Tuning an antibody against the HicA toxin

The starting design is an antibody Fv whose heavy and light chains sit across a helix, a strand and nearby loops of HicA, the toxin of a toxin-antitoxin system from Halobacteria. Structures and outcomes here are all computed, so a prediction, not an experiment, decides how each mutant fares.

The target sequence: MPEPLRAKSGELTVDEILAAVREGRRVLVEAEMMGSVHEVSLRHDGTTFYCDTPTTLHKHEDEEGMRNCILKMGYARDEE

The starting design: VH: DVQLQESGPGLVKPSQSLSLTCSVTGYSITSRVLWNWIRQFPGNKLEWMGYITASGRTVYNPSLKNRVSITRDTSKNQFFLKLNSVTAEDTARYYCTRLIAFEIYWGQGTLVTVSA VL: DIVMTQSQKFMSTSVGDRVSITCKASQNDIEMVAWYQQKPGQSPKLLIYSATNRITGVPDRFTGSGSGTDFTLTINNMKSEDLADYFCQQLHQIPDTFGAGTKLELK

Predicted starting complex, target first:
């Protein structure tokens, strides 16, 4: 199994995260939210994209939805 | 404190373009957040129009059918809305907003009336 | 597009009441739901994010609940300053969409 890709928020671009999860690799993002640091697991099981937070599992049926989640949560660096 | 302030003409004639400025103070528009335009019609219905990212990438509501563009000037810490080919149905109060981790900061809004 | 339905456009209430405002999504599994308060002449004010999380400074009489398709904003011990329009919004899928709003009025 591939080793998870670990990053802090903003270390990876949205496209880098999506590429890794499409290949079946977990991406673990250290995210700061409301003054607390959390680890979020981003993954794809071949059908569904998941943003697995300590409190809530977000599911997206397509890559556009996952991209929207990644950007709105602030997990990724947005590059041109 | 962060402030967002909308400005622009309050009256626009049909078929012309609507252009608005959001001036941001207390926070850099190049920070990793989303900068949106949202409008509110008479009768209170709200519509998300689109956003521009810290890097300048844009995403628009498909309902606006390429009439909308959002741009920015990082040297002035401002971002802009342009809406082409307006009609009376575009009469609304226009807000700029900042979205980060589900927290949304709203400007005060500016009324734009489209009338002959 | 995800449709957010607030079935009651108006609700009559009294000071001290418990008031529940509902919002139903046309799609399941949307946890990215926000609630806003808007008073006449003001911009919307965010009260609740992610369906249940109260923004700092919002009184604890405001409670968000629900999951999946059914979301509720509850005001316990309603006060006169709570008379306003209330909107739900989903941020799960582009385009972001809002409910049509619910206006609280005095009986």

Numbering is sequential along each chain rather than by an antibody scheme. Binder residues are marked heavy or light, and all others belong to the target.

The interface centers on the target's helical K72, which forms a salt bridge with light D96 and lies against heavy L34 and heavy L99. On one side, the light chain covers N68 and the strand around H58. On the other, the heavy chain reaches the loop holding D78. Each mutant is built on, and compared with, the best design so far, called the baseline.

What happens with heavy L34F, which replaces a CDR-H1 leucine resting against K72? Computed binding goes down. The model cannot place this mutant with confidence, so its contacts are unknown, but a rigid ring may be too bulky for the space beside the lysine.

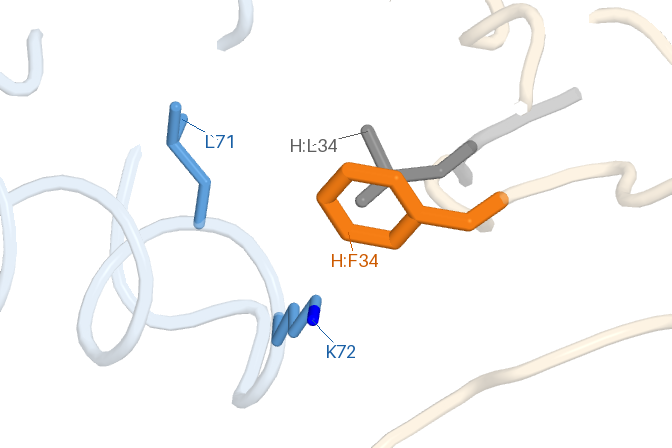
Heavy L34F near L71 and K72, with the old side chain gray, the new one orange and target residues blue. In every panel, a dashed line is a polar contact in that particular model; a bond that most other predictions lack is treated as absent in the text.

How about heavy R32Y, where the CDR-H1 arginine lies against S9 and G10 and hydrogen bonds to the G74 backbone? Predicted binding is about the same, and the baseline stays. The tyrosine gives up those contacts for packing against R77, while light L91 settles against K72. The trade appears to be even.

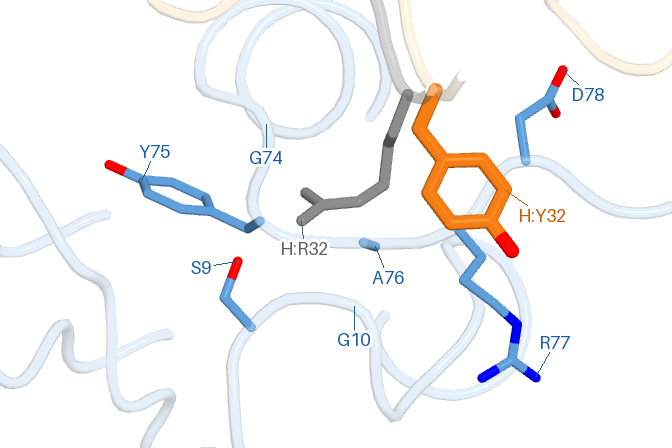
Heavy R32Y with target S9, G10 and G74 through D78.

What do heavy Y51F, heavy I100N and light I94Y do together? The old heavy residues graze L71 and K72, respectively, and the light isoleucine sits against N68. The modelled interaction gets weaker. With no reliable pose, the loss cannot be traced to any one swap.

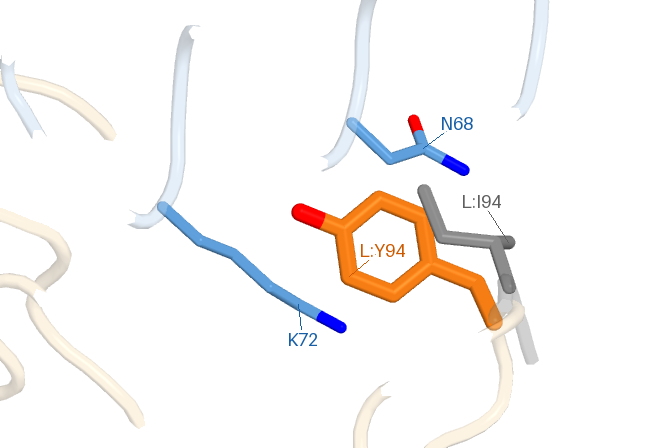
Light I94Y with target N68 and K72.

What comes of heavy S55K, at a CDR-H2 serine that hydrogen bonds to D78 and lies against D78 and E79? The swap is expected to hurt. The lysine contacts D78 and E80, but only a backbone hydrogen bond to D78 is seen, and no salt bridge forms. Even beside an acidic loop, a well-placed hydroxyl seems to be worth more than a flexible positive charge.

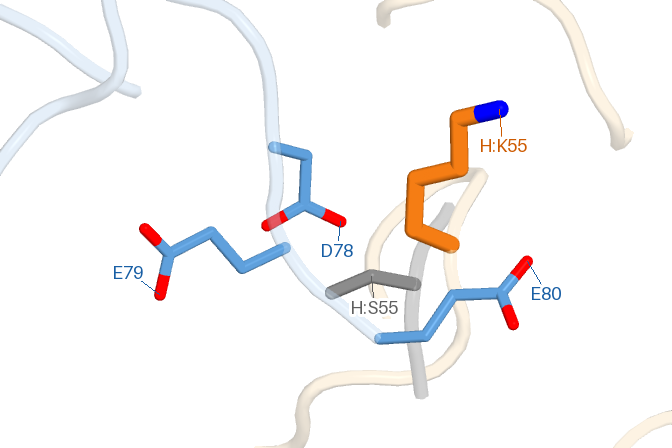
Heavy S55K with target D78, E79 and E80.

What if heavy R32P, heavy L99N and light Y49P are combined? The arginine meets S9, G10 and G74, the leucine meets K72, and the framework tyrosine meets M34. Predicted binding is far weaker, and no dependable pose emerges. The prolines may distort the backbone and the asparagine removes nonpolar surface near K72, but their effects cannot be separated.

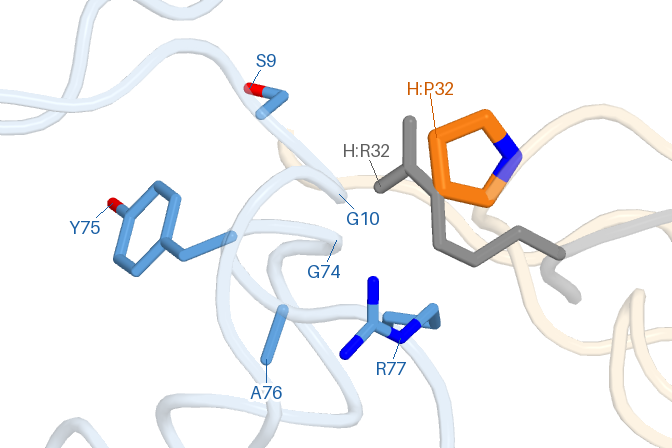
Heavy R32P with target S9, G10 and G74 through R77.

How does heavy Y51I fare, given that this CDR-H2 tyrosine only brushes L71? It comes out behind in the prediction. The isoleucine makes no consistent contact with the target. So small a change in contacts hardly explains the result, though the ring may help support the surrounding loops.

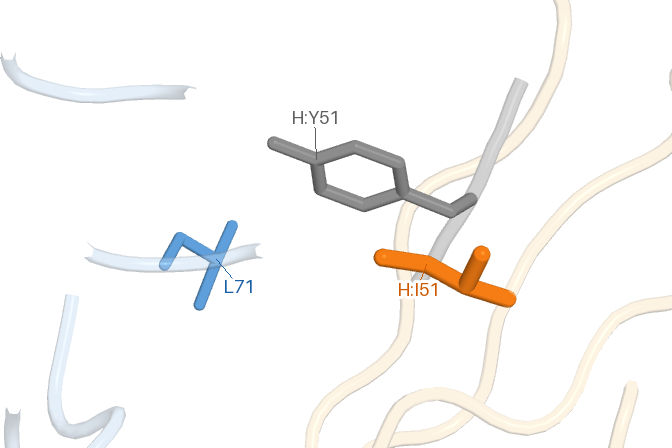
Heavy Y51I with target L71.

What follows from heavy T53A, heavy A101S and light Y49R? The threonine hydrogen bonds to D78, the alanine shares a backbone hydrogen bond with K72, and the tyrosine leans on M34. Computed binding drops. The serine keeps the backbone bond and adds one to the M73 backbone, but heavy A53 scarcely reaches D78 and light R49 leaves M34. Those losses plausibly outweigh the gain.

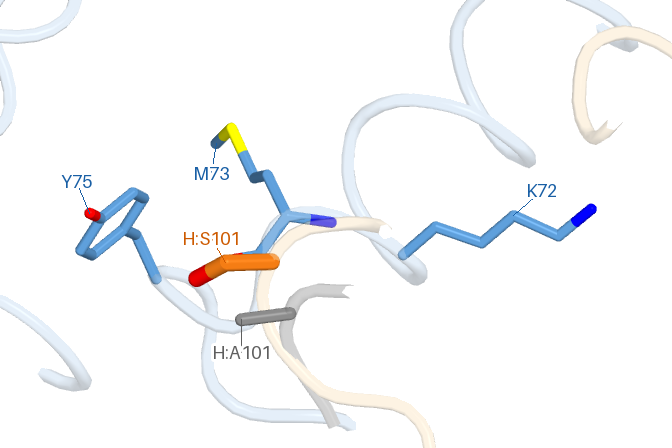
Heavy A101S with target K72, M73 and Y75.

What about light L91Q, at a CDR-L3 residue whose backbone hydrogen bonds to N68 and K72? The prediction hardly moves, so the leucine stays. Glutamine retains the bond to K72 and loses the one to N68. A position working mainly through its backbone may care little about which of these neutral side chains it carries.

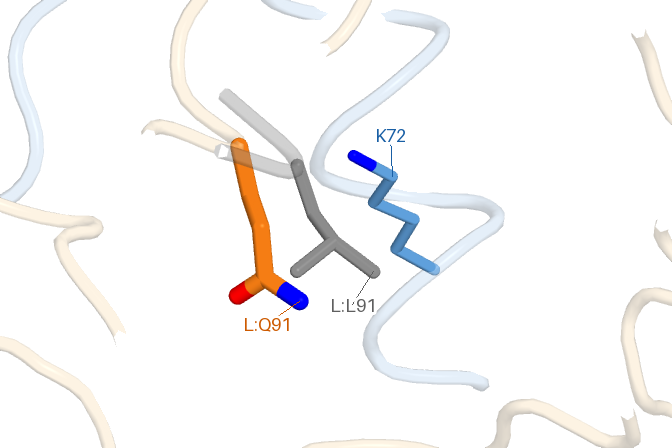
Light L91Q with target K72.

Where do heavy T30N, heavy F102Y and light I94L lead? The threonine has no stable contact, the CDR-H3 phenylalanine lies against H58 and M73, and the isoleucine against N68. Predicted binding is stronger, and all three swaps enter the baseline. Heavy Y102 now contacts M33 and M73, light L94 stays on N68, and heavy N30 remains off the target. Heavy R32 also picks up R77. Methionines make good partners for aromatic rings, but no single swap can take the credit.

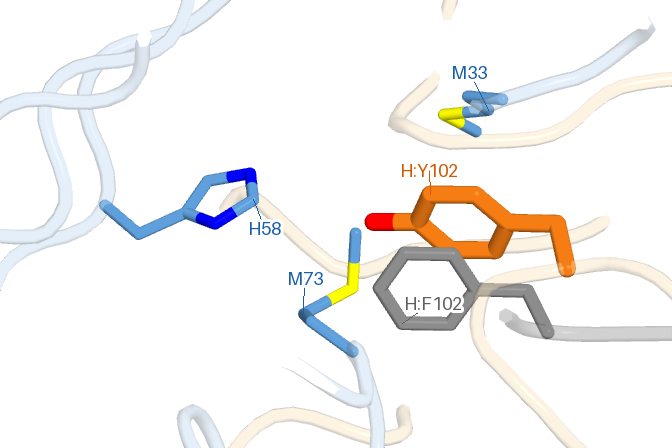
Heavy F102Y with target M33, H58 and M73.

What does light E31T do, replacing a CDR-L1 glutamate that skims T56, L57 and H58? Computed binding goes up sharply, and this mutant becomes the baseline. The threonine nestles against T56 and hydrogen bonds to H58. Nearby, light M32 gains contact with K72, and light H92 bonds to the K59 backbone. A short, neutral side chain probably lets the light chain sit snugly on the strand, without the cost of stripping water from an unpaired charge.

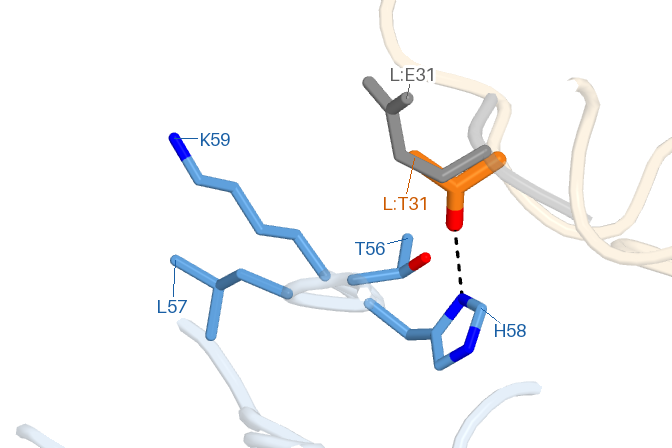
Light E31T with target T56, L57, H58 and K59.

How do heavy I29N, heavy A54Y and light L91D play out? Neither heavy position has a lasting contact, while the leucine lies against K72 and bonds through its backbone to N68 and K72. The mutant comes out ahead in the prediction, and all three swaps are kept. Light D91 exchanges its backbone bond to K72 for a salt bridge, joining light D96 at that lysine. Heavy Y54 grazes D78, and heavy N29 stays off the target.

The heavy loops adjust too. Heavy S31 gains packing with R77 and a backbone bond with D78, heavy R32 shifts its packing from R77 to G74, and heavy A101 loses its bond to K72. The new charge pair is an appealing explanation, since neutral glutamine made little difference there, but a reshaped CDR-H1 could matter as well.

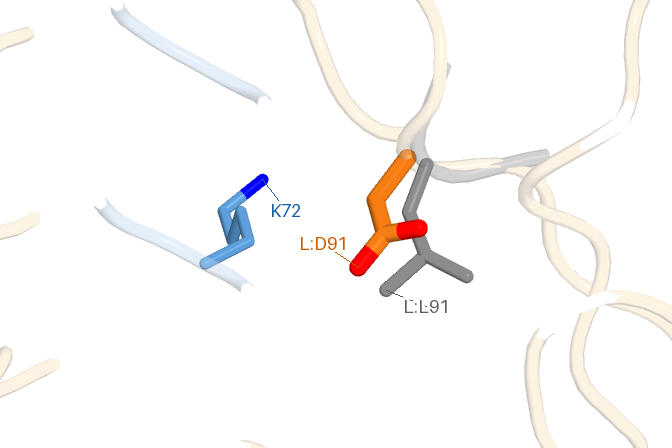
Light L91D with target K72.

What is the effect of heavy L34I, now that this leucine touches both L71 and K72? The modelled interaction holds level, and the swap is left out. Isoleucine keeps both contacts. Heavy Y51 and heavy Y54 gain packing, while heavy R32 leaves S9 and G10 and heavy R57 loses a salt bridge that the baseline makes with D15. The site seems to accept a leucine-sized side chain more readily than the earlier ring.

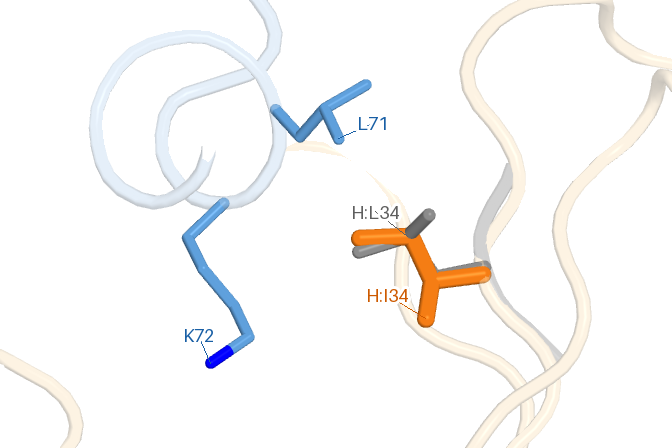
Heavy L34I with target L71 and K72.

And heavy L99R, at a CDR-H3 leucine that by now only brushes K72? Predicted binding is essentially unchanged, as is the baseline. The arginine lies along K72 and hydrogen bonds to its backbone, but also brings like charges together. Heavy Y51 gains packing against K72, heavy Y102 and light D91 lose theirs, and heavy L34 leaves L71. The gains and costs probably cancel.

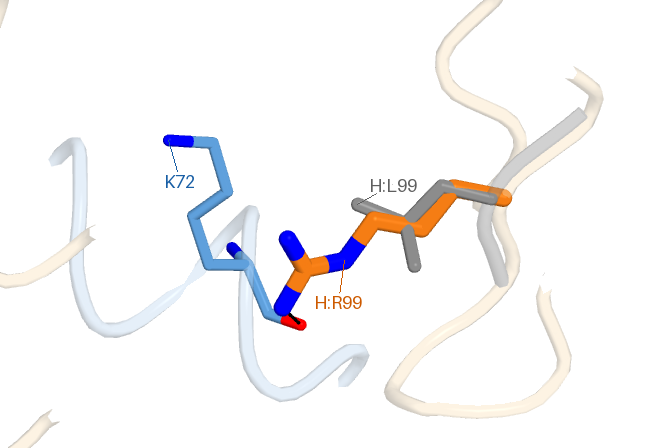
Heavy L99R with target K72.

What happens with light I55A, at a CDR-L2 position with no regular target contact? Computed binding stays about where it was, and the swap is not kept. The alanine makes no contact either, which suggests that this side chain contributes little to the interface.

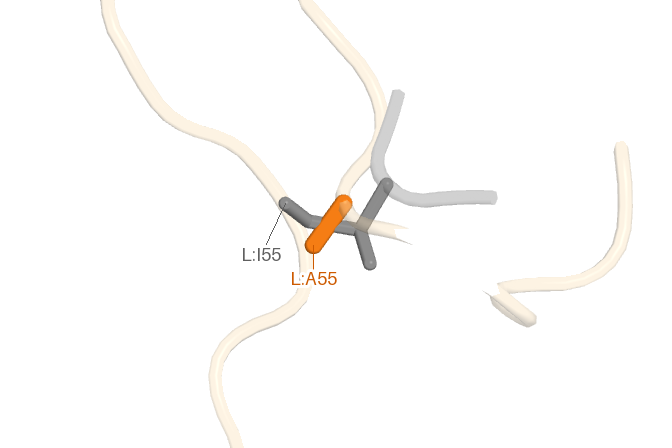
Light I55A, with no target residue near enough to draw.

What if light I55A comes with heavy N29I and light Q93Y? The first two positions are off the target, and the glutamine just reaches N68. This mutant falls far behind in the prediction. Light Y93 bonds to the E61 backbone and heavy Y51 to N68. Heavy S31 loses its hold on R77 and D78, while heavy R32 moves its packing from G74 to R77 and bonds to the A76 backbone.

Light I55A alone was neutral, so suspicion falls on the other two swaps. The heavy S31 contacts arrive and depart along with heavy N29, hinting that this asparagine shapes the loop, though no mutant isolates it.

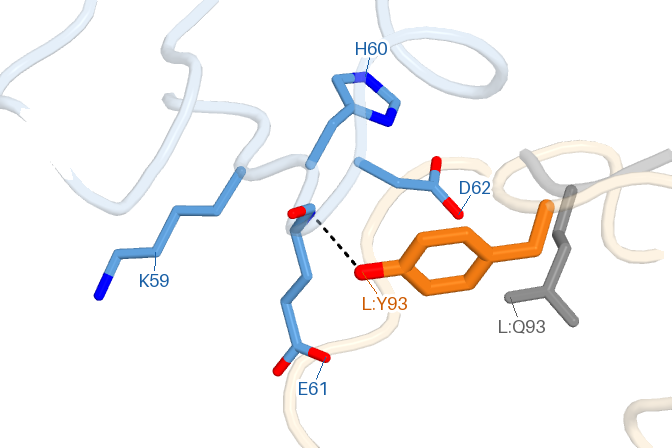
Light Q93Y with target K59, H60, E61 and D62.

How does light S50A do, replacing a CDR-L2 serine that hydrogen bonds to H58? It is expected to make little difference, and the serine stays. The alanine only skims T56, H58 and M73, and some contacts elsewhere lapse, including the salt bridge from heavy R57 to D15. The contacts do not explain this tolerance, although light T31 may satisfy H58 well enough alone.

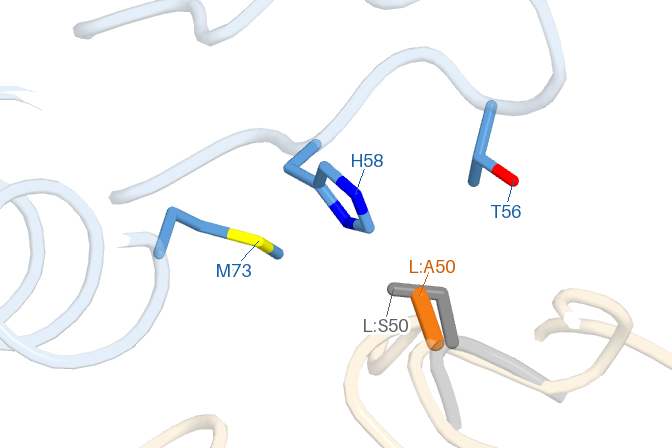
Light S50A with target T56, H58 and M73.

What results from heavy G56S, light L94K and light D96Y? The glycine grazes D78, the leucine rests on N68, and the aspartate pairs with K72. The modelled interaction gets much weaker, with no trustworthy pose to inspect. Removing an acidic partner of K72 while adding a positive charge nearby is a likely cause, though the swaps are tested only together.

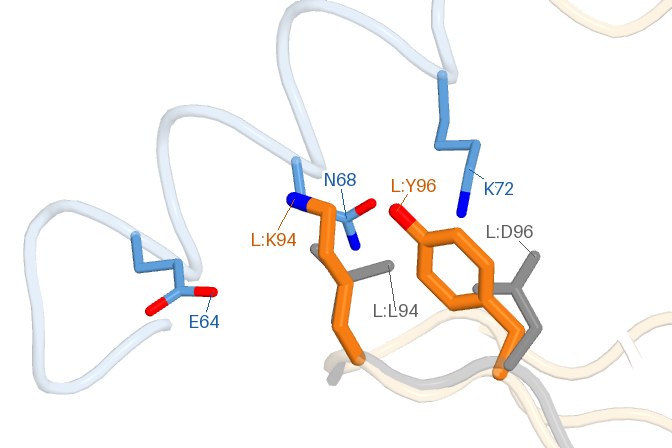
Light D96Y and light L94K laid onto the earlier design's pose, with target E64, N68 and K72.

What about heavy Y54F, heavy R57W and heavy A101M? The tyrosine brushes D78, the arginine pairs with D15 while sitting near the like-charged R67, and the alanine lightly touches K72, M73 and G74. Predicted binding is weaker. Heavy F54 packs against D78 and heavy M101 against M73 and G74, but heavy W57 finds no stable partner. Heavy R32 leaves S9 and G10, and heavy Y51 gains contact with K72 as heavy Y102 loses it. Added bulk may be displacing neighbors. The lost D15 bridge is unlikely to be the whole story, since other mutants shed it at no clear cost.

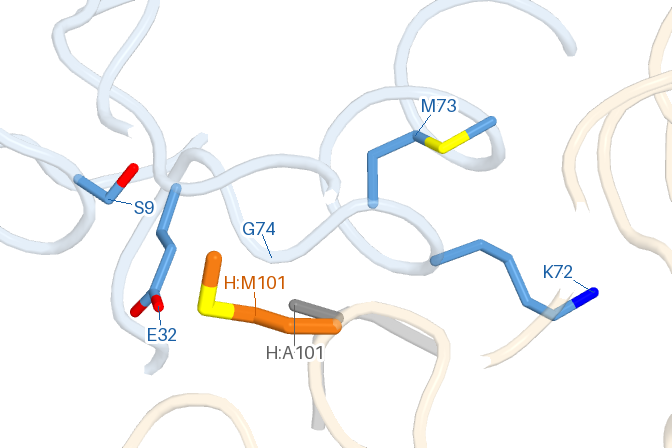
Heavy A101M with target S9, E32, K72, M73 and G74.

The best design overall carries heavy I29N, T30N, A54Y and F102Y, along with light E31T, L91D and I94L. Its predicted binding is far stronger than that of the starting design, and its interface is modelled with confidence.

Its sequence: VH: DVQLQESGPGLVKPSQSLSLTCSVTGYSNNSRVLWNWIRQFPGNKLEWMGYITYSGRTVYNPSLKNRVSITRDTSKNQFFLKLNSVTAEDTARYYCTRLIAYEIYWGQGTLVTVSA VL: DIVMTQSQKFMSTSVGDRVSITCKASQNDITMVAWYQQKPGQSPKLLIYSATNRITGVPDRFTGSGSGTDFTLTINNMKSEDLADYFCQQDHQLPDTFGAGTKLELK

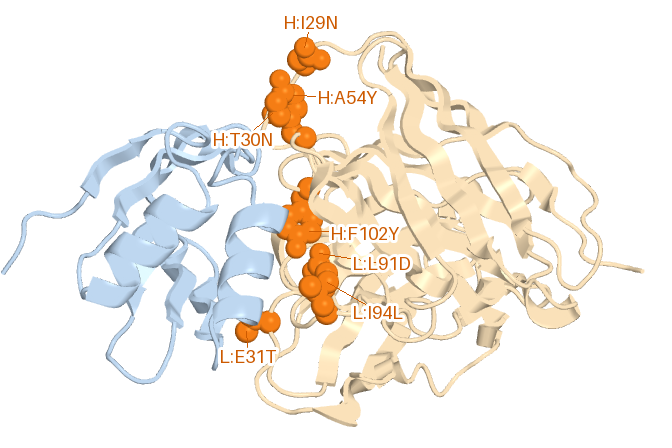
The whole final complex, with the target pale blue, the binder pale orange and side chains that differ from the start as orange spheres.

The predictions favor a binder that surrounds the target's K72 with both charge and packing. Aspartates at light 91 and light 96 meet its positive tip, while heavy L34, heavy Y102 and light M32 lie against it. Leucine or isoleucine suits heavy 34, and an aliphatic residue at light 94 covers N68. Along the strand, the clearest single lesson is threonine in place of glutamate at light 31, a small hydrogen-bonding partner for H58, with light H92 holding K59 and H60 farther along. At the D78 loop, the favored design uses short hydroxyl side chains at heavy 53 and heavy 55 and the backbone of heavy S31, possibly positioned by heavy N29.

The predictions disfavor phenylalanine at heavy 34, isoleucine at heavy 51 and lysine at heavy 55. With less certainty, because the swaps come in groups, they also argue against prolines at contact positions, extra bulk at heavy 57, heavy 101, light 93 or light 94, and giving up the negative charge beside K72.